The target was a response regulator receiver domain-containing protein from Reichenbachiella.

Target sequence: MLRKALIVDDEDDIGLMVSRILTKEGLQAEHVNRIAAAKDKVQDGEYQAYLLDLNLPDGTGFDLIPLIRAQSPNARVIVISAHDGVYEMERVAQEKVHTFIKKPFTKSQIIEAIQGLEVQ

Starting binder sequence: PSREEKLLAMDVLLDGEGVNRLTPEQFERVVEIGPLIYRLRGYTPMSDEELEAKARARVEELLRRAQ

The predicted pose of the binder on its target:
């Protein structure tokens, strides 16, 4: 079975870029551009990793994490964000985010964030 | 730029993939798209001119390494 990741980011070109990086690493990647669409995908429970932007048109990406944990407790949560303020970093720690990537991001940061990801 | 042009520029600028197979037209197109690719990664303070120069330098460096 292939490792599968969901990218949640309101910028479709970021979704395209990150998807390209992940598929070259052998993952299946899907992208949605808002929280409502992400919630539908979380219900499917097929993803081993979630790459979340925090600022989405319909709310904060942090609100997805409890839903991910309830559906897929072993899924890896990765946050990619322009903001690393005190609030964001406190939420990252509280939600046990695996990796936080501050923009500008690199290909290596994305690849490192999905290292050791297991097929479930 | 088209989806195909974005993917080409992403492959070249991020990985160096296909850099040695660029036609001269594709080379200049990748450089021209460079500011978009860098801004997506978060290089937002730099001007289009600075980012285009950055993309050109990157492609030229990748070509040197591929030879």
């Amino acid at each position: 079975m292939l490792r599968k990741a969901l990218i949640v980011d309101d910028e479709d070109d970021i979704g395209l870029m990150v998807s390209r990086i992940l598929t070259k690493e052998g993952l299946q990647a899907e992208h949605v551009n808002r929280i409502a669409a992400a919630k539908d995908k979380v219900q499917d429970g097929e993803y081993q990793a979630y790459l979340l932007d925090l600022n989405l048109p319909d709310g904060t990406g942090f609100d997805l994490i409890p839903l991910i944990r309830a559906q897929s407790p072993n899924a890896r949560v990765i946050v990619i964000s322009a903001h690393d303020g005190v609030y964001e970093m406190e939420r990252v720690a509280q939600e046990k985010v695996h990796t936080f990537i501050k923009k500008p991001f690199t290909k290596s940061q994305i690849i490192e964030a999905i290292q050791g990801l297991e097929v479930q | 730029p088209s989806r195909e042009e974005k993917l080409l520029a992403m492959d070249v600028l991020l990985d160096g993939e296909g850099v040695n197979r660029l036609t001269p037209e594709q080379f200049e197109r990748v450089v021209e798209i460079g500011p978009l690719i860098y801004r997506l990664r978060g290089y937002t303070p730099m001007s289009d001119e600075e980012l285009e120069a950055k993309a050109r330098a990157r492609v030229e460096e990748l070509l040197r390494r591929a030879q």

Every structure and binding outcome described here was predicted by computer, and none was measured.

## Variant 1: M10R and R41K

The binder edits M10R and R41K together scored below the starting design, which remained the parent sequence. In that design, Met10 on the binder's first helix rested against target Leu16 and Met17, while Arg41 on its second helix also reached target Met17. The variant could not be placed reliably on the target. A charge at position 10 may have suited that greasy patch poorly, although neither edit was tried alone.

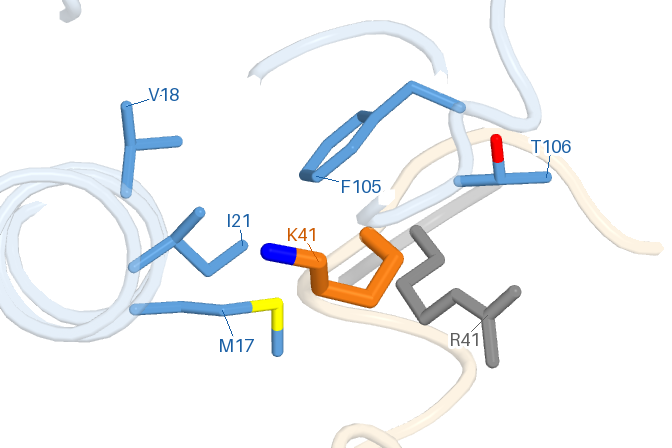
R41K near target Met17, Val18, Ile21, Phe105 and Thr106, with the variant laid onto the earlier design's pose, the old side chain gray, the new one orange and target residues blue. Dashes in these pictures mark polar contacts in a single prediction; only those that persist from model to model count as bonds in the text.

## Variant 2: I37V and R41M

Pairing I37V with R41M was predicted to improve binding greatly, and this became the parent sequence. On the binder's second helix, position 37 only grazed target Met17 before and after. Met41 kept the arginine's contact with target Met17 and added packing against target Phe105 and Thr106. Binder Leu14 also gained a backbone hydrogen bond to target Lys107. A flexible, uncharged methionine plausibly fitted this largely nonpolar spot better than arginine, but the credit belongs to the pair.

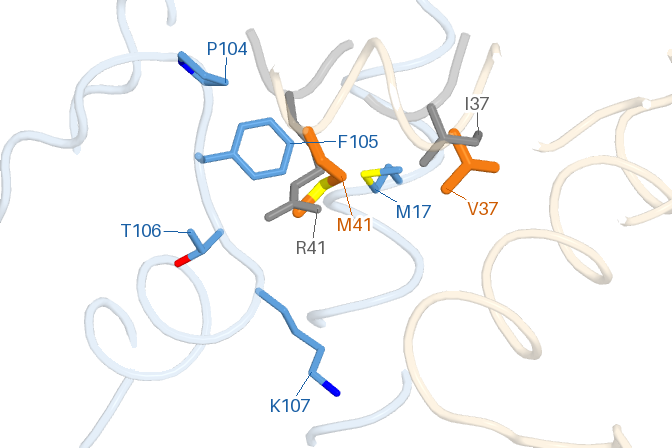
R41M and I37V with target Met17, Pro104, Phe105, Thr106 and Lys107.

## Variant 3: D11Y

D11Y scored far below the parent sequence and was dropped. Asp11, on the binder's first helix, had formed salt bridges with target Arg20 and Lys24. With tyrosine there, no dependable binding arrangement emerged. The likely cost was trading a small negative side chain, well matched to those positive neighbors, for a bulky neutral ring.

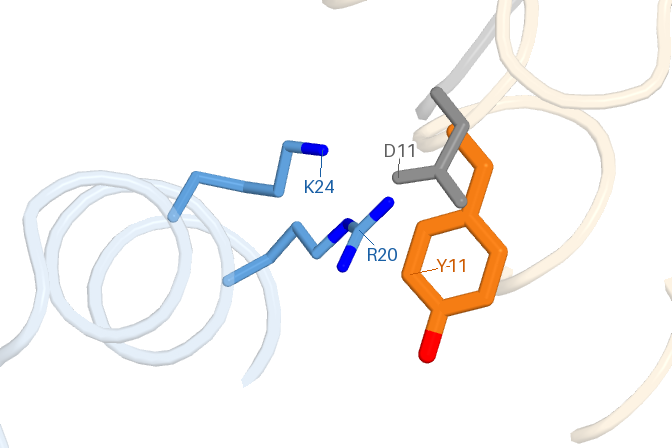
D11Y beside target Arg20 and Lys24.

## Variant 4: L7A and L14H

The combination of L7A and L14H was expected to hurt binding badly and was not kept. Both leucines lay on the binder's first helix, Leu7 against target Leu16 and Arg20, and Leu14 against target Met17 with a backbone hydrogen bond to target Lys107. The variant's position on the target was uncertain. Alanine is shorter than leucine and histidine more polar, so either could have undermined the helix's hydrophobic face.

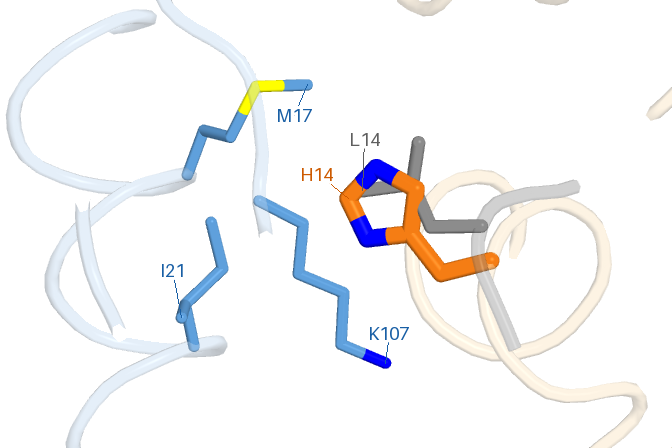
L14H among target Met17, Ile21 and Lys107.

## Variant 5: L40K

L40K was far inferior by the score, leaving the parent sequence unchanged. Leu40 on the binder's second helix had packed against target Asp13 and Met17, and the lysine variant yielded no trustworthy complex. A nearby aspartate might seem to invite lysine, but burying a charge beside methionine probably cost more than a salt bridge could repay.

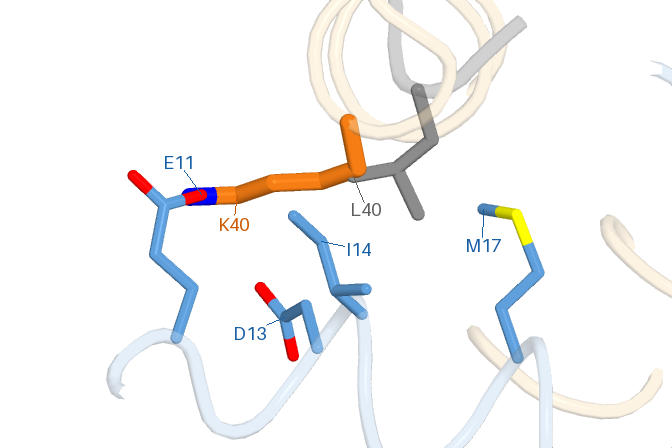
L40K with target Glu11, Asp13, Ile14 and Met17.

## Variant 6: L40A

L40A scored above the parent sequence and was carried forward. Alanine retained the leucine's contacts with target Asp13 and Met17 and also reached target Ile14. Elsewhere, binder Leu14 gained packing against target Ile21, binder Asp15 did the same with target Lys107, and the backbones of binder Met41 and target Phe105 formed a hydrogen bond.

In exchange, binder Arg3 and Lys6 stopped packing against target Leu16 and Asp13, respectively, and binder Leu14 lost its hydrogen bond to target Lys107. Such scattered changes suggest that the smaller side chain let the whole binder settle into a better fit.

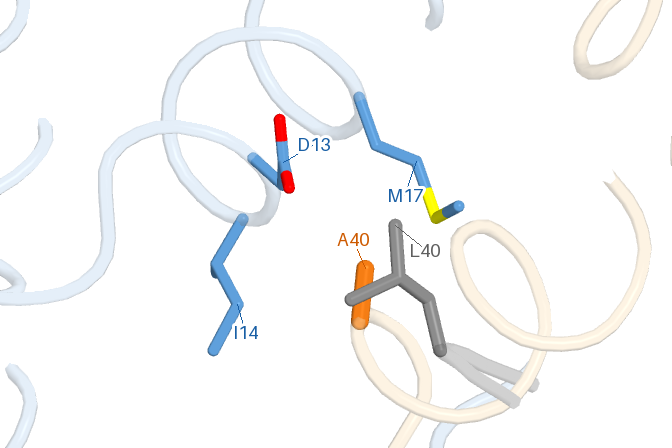
L40A facing target Asp13, Ile14 and Met17.

## Variant 7: L36R and A40R

Introducing L36R and A40R was predicted to impair binding severely, and both were discarded. On the binder's second helix, Leu36 had leaned on target Asp13, and Ala40 on target Asp13, Ile14 and Met17. The variant found no convincing placement. Arginine may have been too large and too charged for position 40, in keeping with the lysine result, though the edit at 36 could also have contributed.

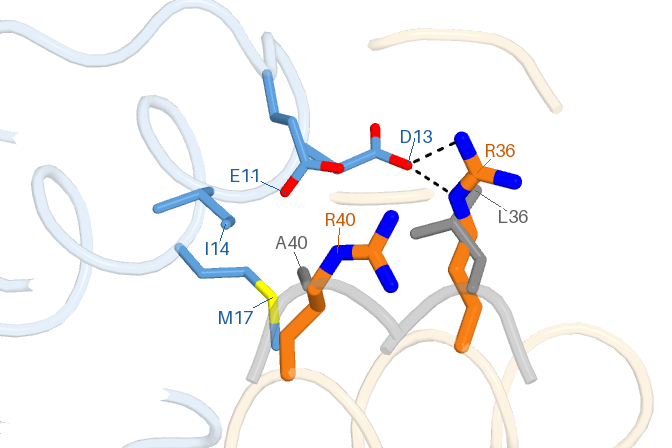
A40R and L36R near target Glu11, Asp13, Ile14 and Met17.

## Variant 8: M10I and T44V

With M10I and T44V, the binder scored below the parent sequence, so neither edit was retained. Ile10 on the binder's first helix preserved the methionine's contacts with target Leu16 and Met17 and added target Arg20. Binder position 44, in a loop, had no lasting target contact either way. The contacts did not explain the decline, although isoleucine's branching close to the backbone may have fitted less comfortably than pliable methionine.

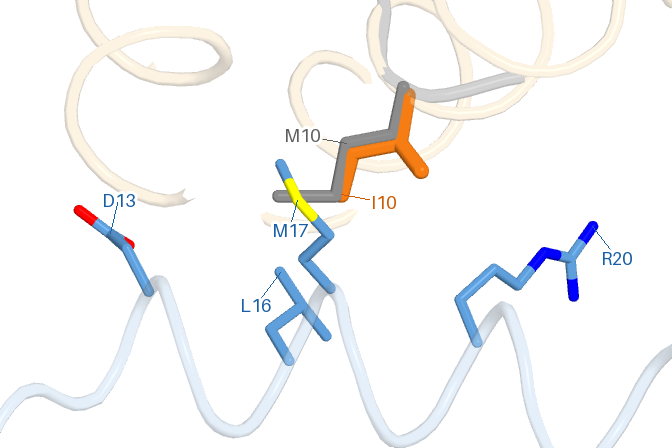
M10I with target Asp13, Leu16, Met17 and Arg20.

## Variant 9: D11N and Y43W

D11N with Y43W was predicted to diminish binding, and the parent sequence stayed. Binder Asp11's salt bridges to target Arg20 and Lys24 gave way to a hydrogen bond from asparagine to that arginine. In the binder's loop, Trp43 lay against target Pro104 as tyrosine had. Binder Asp15 switched a salt bridge from target Lys24 to Arg20, which binder Met10 now touched too. Losing the negative charge is a plausible cause, but its effect was not separated from that of the larger ring.

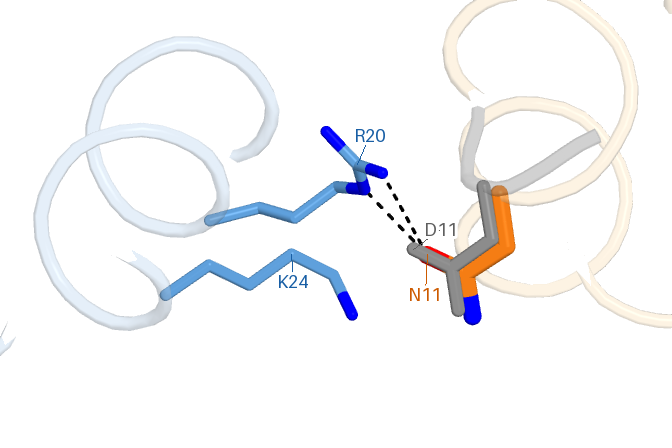
D11N next to target Arg20 and Lys24.

## Variant 10: E25D

E25D scored about level with the parent sequence and was not adopted. Position 25, on the binder's second helix, made no consistent contact with the target as glutamate or aspartate. Shortening a side chain away from the interface while preserving its charge apparently mattered little.

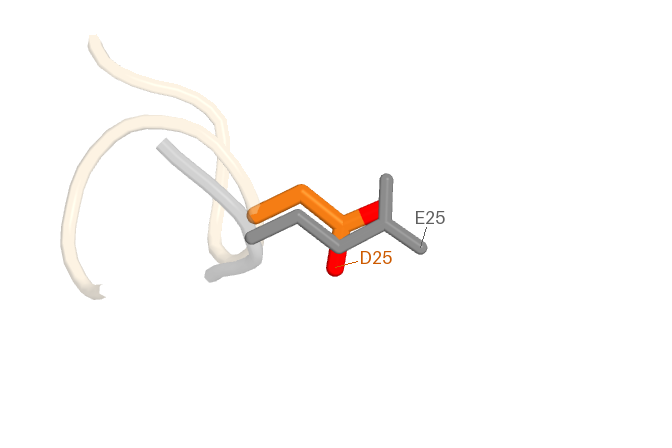
E25D, with no target residue close enough to be drawn.

## Variant 11: L7M

L7M was inferior by the score and was set aside. At this site on the binder's first helix, methionine met target Leu16 and Arg20 just as leucine had, so the contacts offered no explanation. Leucine's compact, branched shape may have filled the space better, with less flexibility to give up on binding.

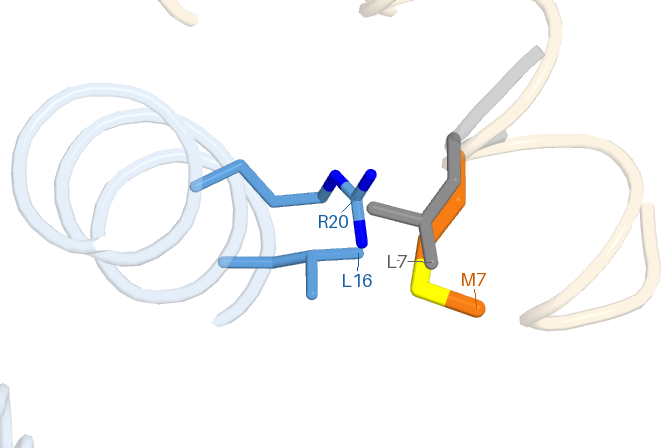
L7M alongside target Leu16 and Arg20.

## Variant 12: A40G

A40G was expected to hurt binding substantially, and the parent sequence kept its alanine. Binder Ala40 had nestled against target Asp13, Ile14 and Met17, whereas glycine only brushed target Ile14, Met17 and Phe105. Removing the methyl group probably left a gap, and glycine may also have loosened the second helix. Together with L40A, this suggested a site with room for a small side chain and a need to have that room filled.

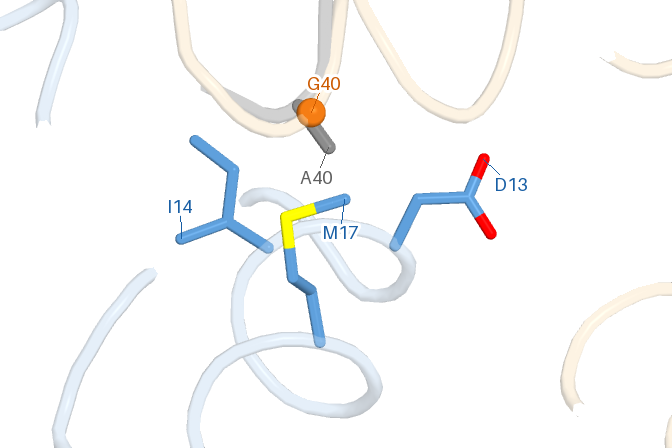
A40G opposite target Asp13, Ile14 and Met17.

## Variant 13: T44V and P45D

Together, T44V and P45D were predicted to boost binding, and both entered the parent sequence. Neither binder loop position held a stable contact with the target before or after, so direct contacts did not account for the gain. Replacing proline may have freed the loop following the second helix, or the added negative charge may have acted at a distance. T44V had also appeared in the lower-scoring variant 8, and neither edit was tested by itself.

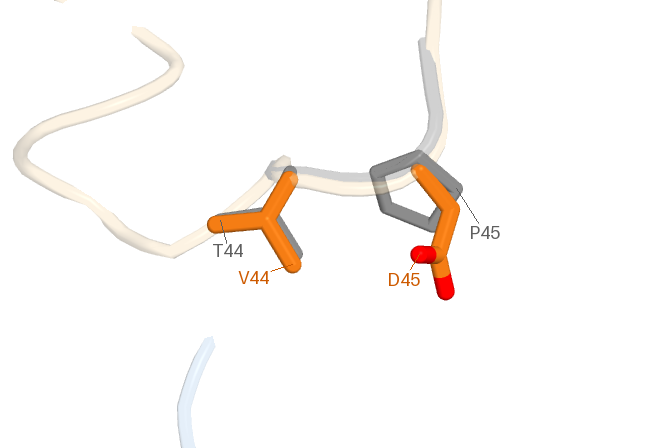
T44V and P45D, with no target residue near enough to show.

## Variant 14: L8I

L8I left predicted binding essentially unchanged, and leucine stayed. Although it sat on the binder's first helix right beside Leu7, position 8 did not steadily engage the target with either side chain. That probably explains why swapping one hydrophobic shape for another was tolerated here.

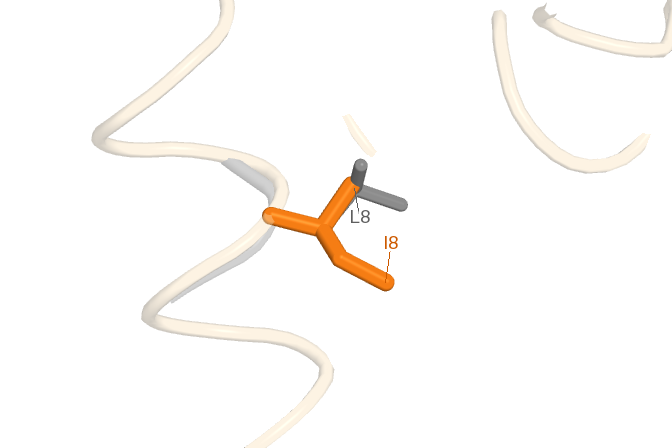
L8I, with no target residue within drawing distance.

## Variant 15: L7F and D15A

The variant carrying L7F and D15A scored below the parent sequence and went no further. On the binder's first helix, Phe7 maintained the leucine's contacts with target Leu16 and Arg20. Binder Ala15 still touched target Lys107 but lacked the aspartate's salt bridges to target Lys24 and Lys107. The latter lysine gained packing from binder Leu14 and a salt bridge from binder Glu17. These additions apparently could not offset the missing charge, the bulkier ring, or both.

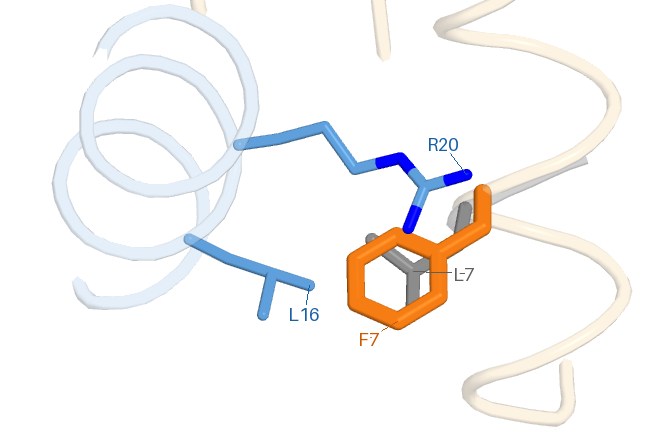
L7F against target Leu16 and Arg20.

## Variant 16: L14W

L14W was predicted to impair binding sharply and was rejected. Like leucine, tryptophan reached from the binder's first helix to target Met17 and Ile21. New packing even appeared between binder Arg3 and target Leu16, binder Met10 and target Arg20, and binder Met41 and target Phe105. The contacts alone thus gave no reason for the drop. Perhaps the large ring pushed the binder into a less favorable seat despite the extra touching.

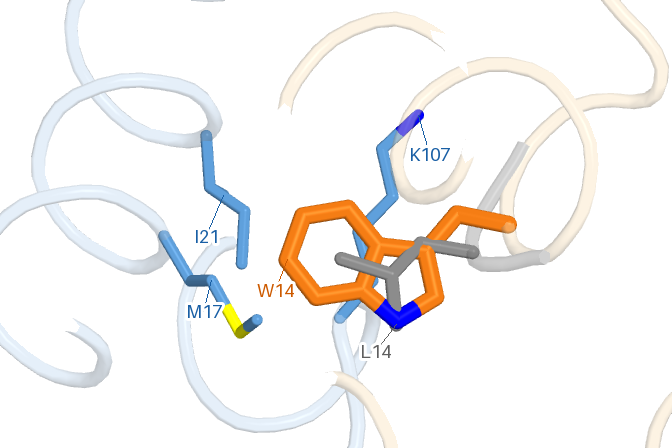
L14W near target Met17, Ile21 and Lys107.

## Variant 17: L14D and M41V

Combining L14D and M41V gave a design far inferior by the score, so the parent sequence stood. Binder Asp14 gave up the leucine's contacts with target Met17 and Ile21 and lay against target Lys107, while binder Asp15 lost its packing on that lysine. Binder Val41 preserved the methionine's contact with target Met17 and backbone hydrogen bond with target Phe105, adding packing on the latter. Lost hydrophobic contact at position 14 seems the likelier cause, though valine cannot be cleared.

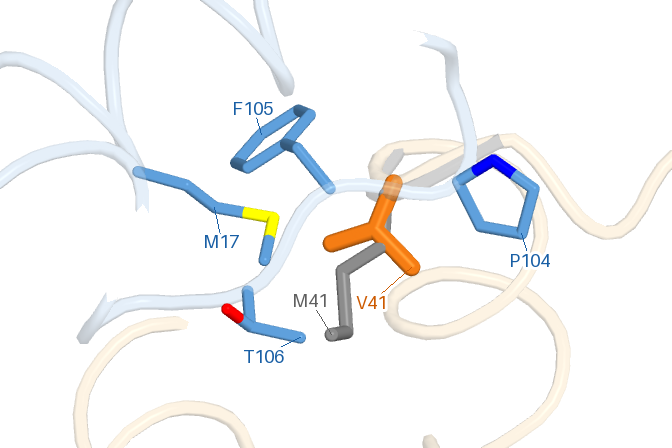
M41V with target Met17, Pro104, Phe105 and Thr106.

## Variant 18: L14W and L36T

L14W plus L36T scored far below the parent sequence and was not carried forward. Binder Trp14 added target Lys107 to the leucine's partners, target Met17 and Ile21, while binder Thr36 only skimmed target Asp13, where leucine had packed. Binder Met10 shifted from target Leu16 to Arg20, and binder Asp15 stopped packing against target Lys107. Binder Arg3 and Lys6 regained packing with target Leu16 and Asp13, respectively. Since L14W alone had caused a large drop, tryptophan could account for this one, and threonine evidently did not rescue it.

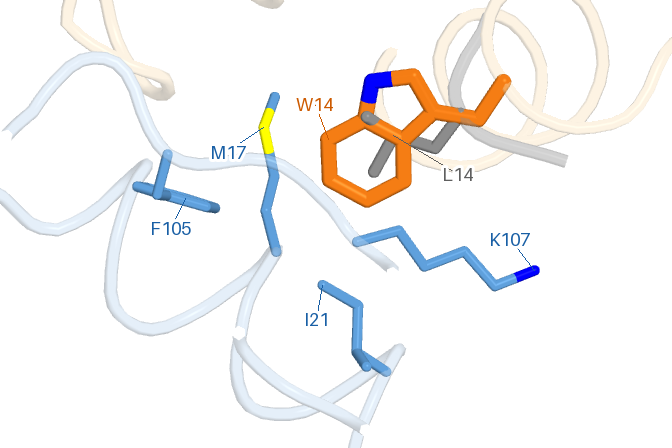
L14W among target Met17, Ile21, Phe105 and Lys107.

## Variant 19: M10Y and G42E

M10Y and G42E were jointly predicted to diminish binding greatly, and neither was kept. Binder Met10 had covered target Leu16 and Met17, while Gly42 in the binder's loop lightly touched target Lys103 and Pro104. The modeled complex was too uncertain to reveal new contacts. A rigid tyrosine may have crowded the middle of the interface, or the loop may have needed backbone angles that glycine adopts most easily.

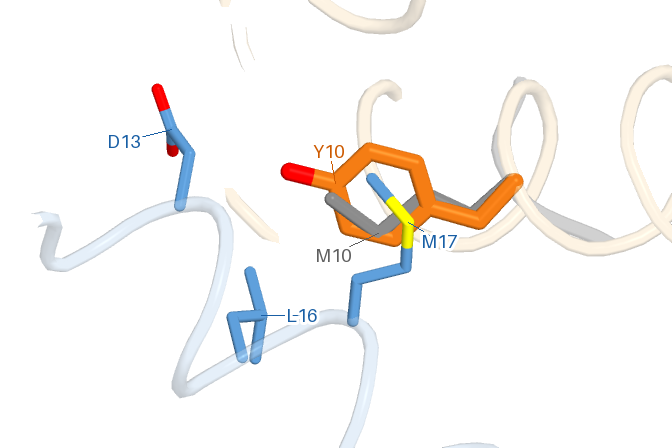
M10Y beside target Asp13, Leu16 and Met17.

## The resulting binder

The best design was variant 13, which carried I37V, L40A, R41M, T44V and P45D. It scored far above the starting design, and its interface was predicted with confidence.

Final binder sequence: PSREEKLLAMDVLLDGEGVNRLTPEQFERVVEIGPLVYRAMGYVDMSDEELEAKARARVEELLRRAQ

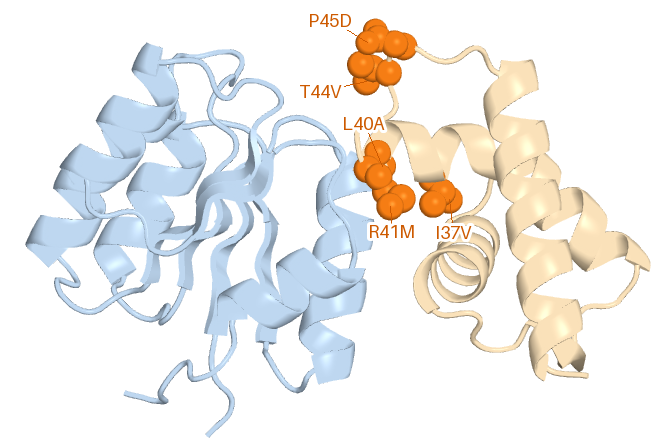
The whole final complex, with the target pale blue, the binder pale orange and side chains that differ from the start as orange spheres.

## What this target wants from a binder

The predictions favored a closely fitted hydrophobic cluster around target Met17 and its neighbors Ile14, Leu16 and Ile21. The binder's first helix supplied medium-sized side chains at Leu7, Met10 and Leu14, and its second supplied Val37, Ala40 and Met41. Position 40 gave the clearest lesson in size: alanine scored above leucine, and glycine far below alanine. At the edges, binder Leu36 rested on target Asp13, binder Tyr43 lay on target Pro104, and binder Met41 shared a backbone hydrogen bond with target Phe105.

Around that cluster, the predictions favored complementary charges. Binder Asp11 paired with target Arg20 and Lys24, binder Asp15 with target Lys24 and Lys107, binder Glu17 with target Lys24, and binder Lys6 with target Asp13. The binder's Val44 and Asp45 were favored as a pair without steadily touching the target.

On the evidence of single edits, the binder residues to avoid for predicted binding were methionine at 7, tyrosine at 11, tryptophan at 14, and lysine or glycine at 40. Paired edits argued more tentatively against putting charges or aromatic rings into the hydrophobic cluster, or neutralizing the aspartates beside it. Overall, the predictions favored nonpolar side chains of just the right size at the center, with acidic partners for the target's basic rim.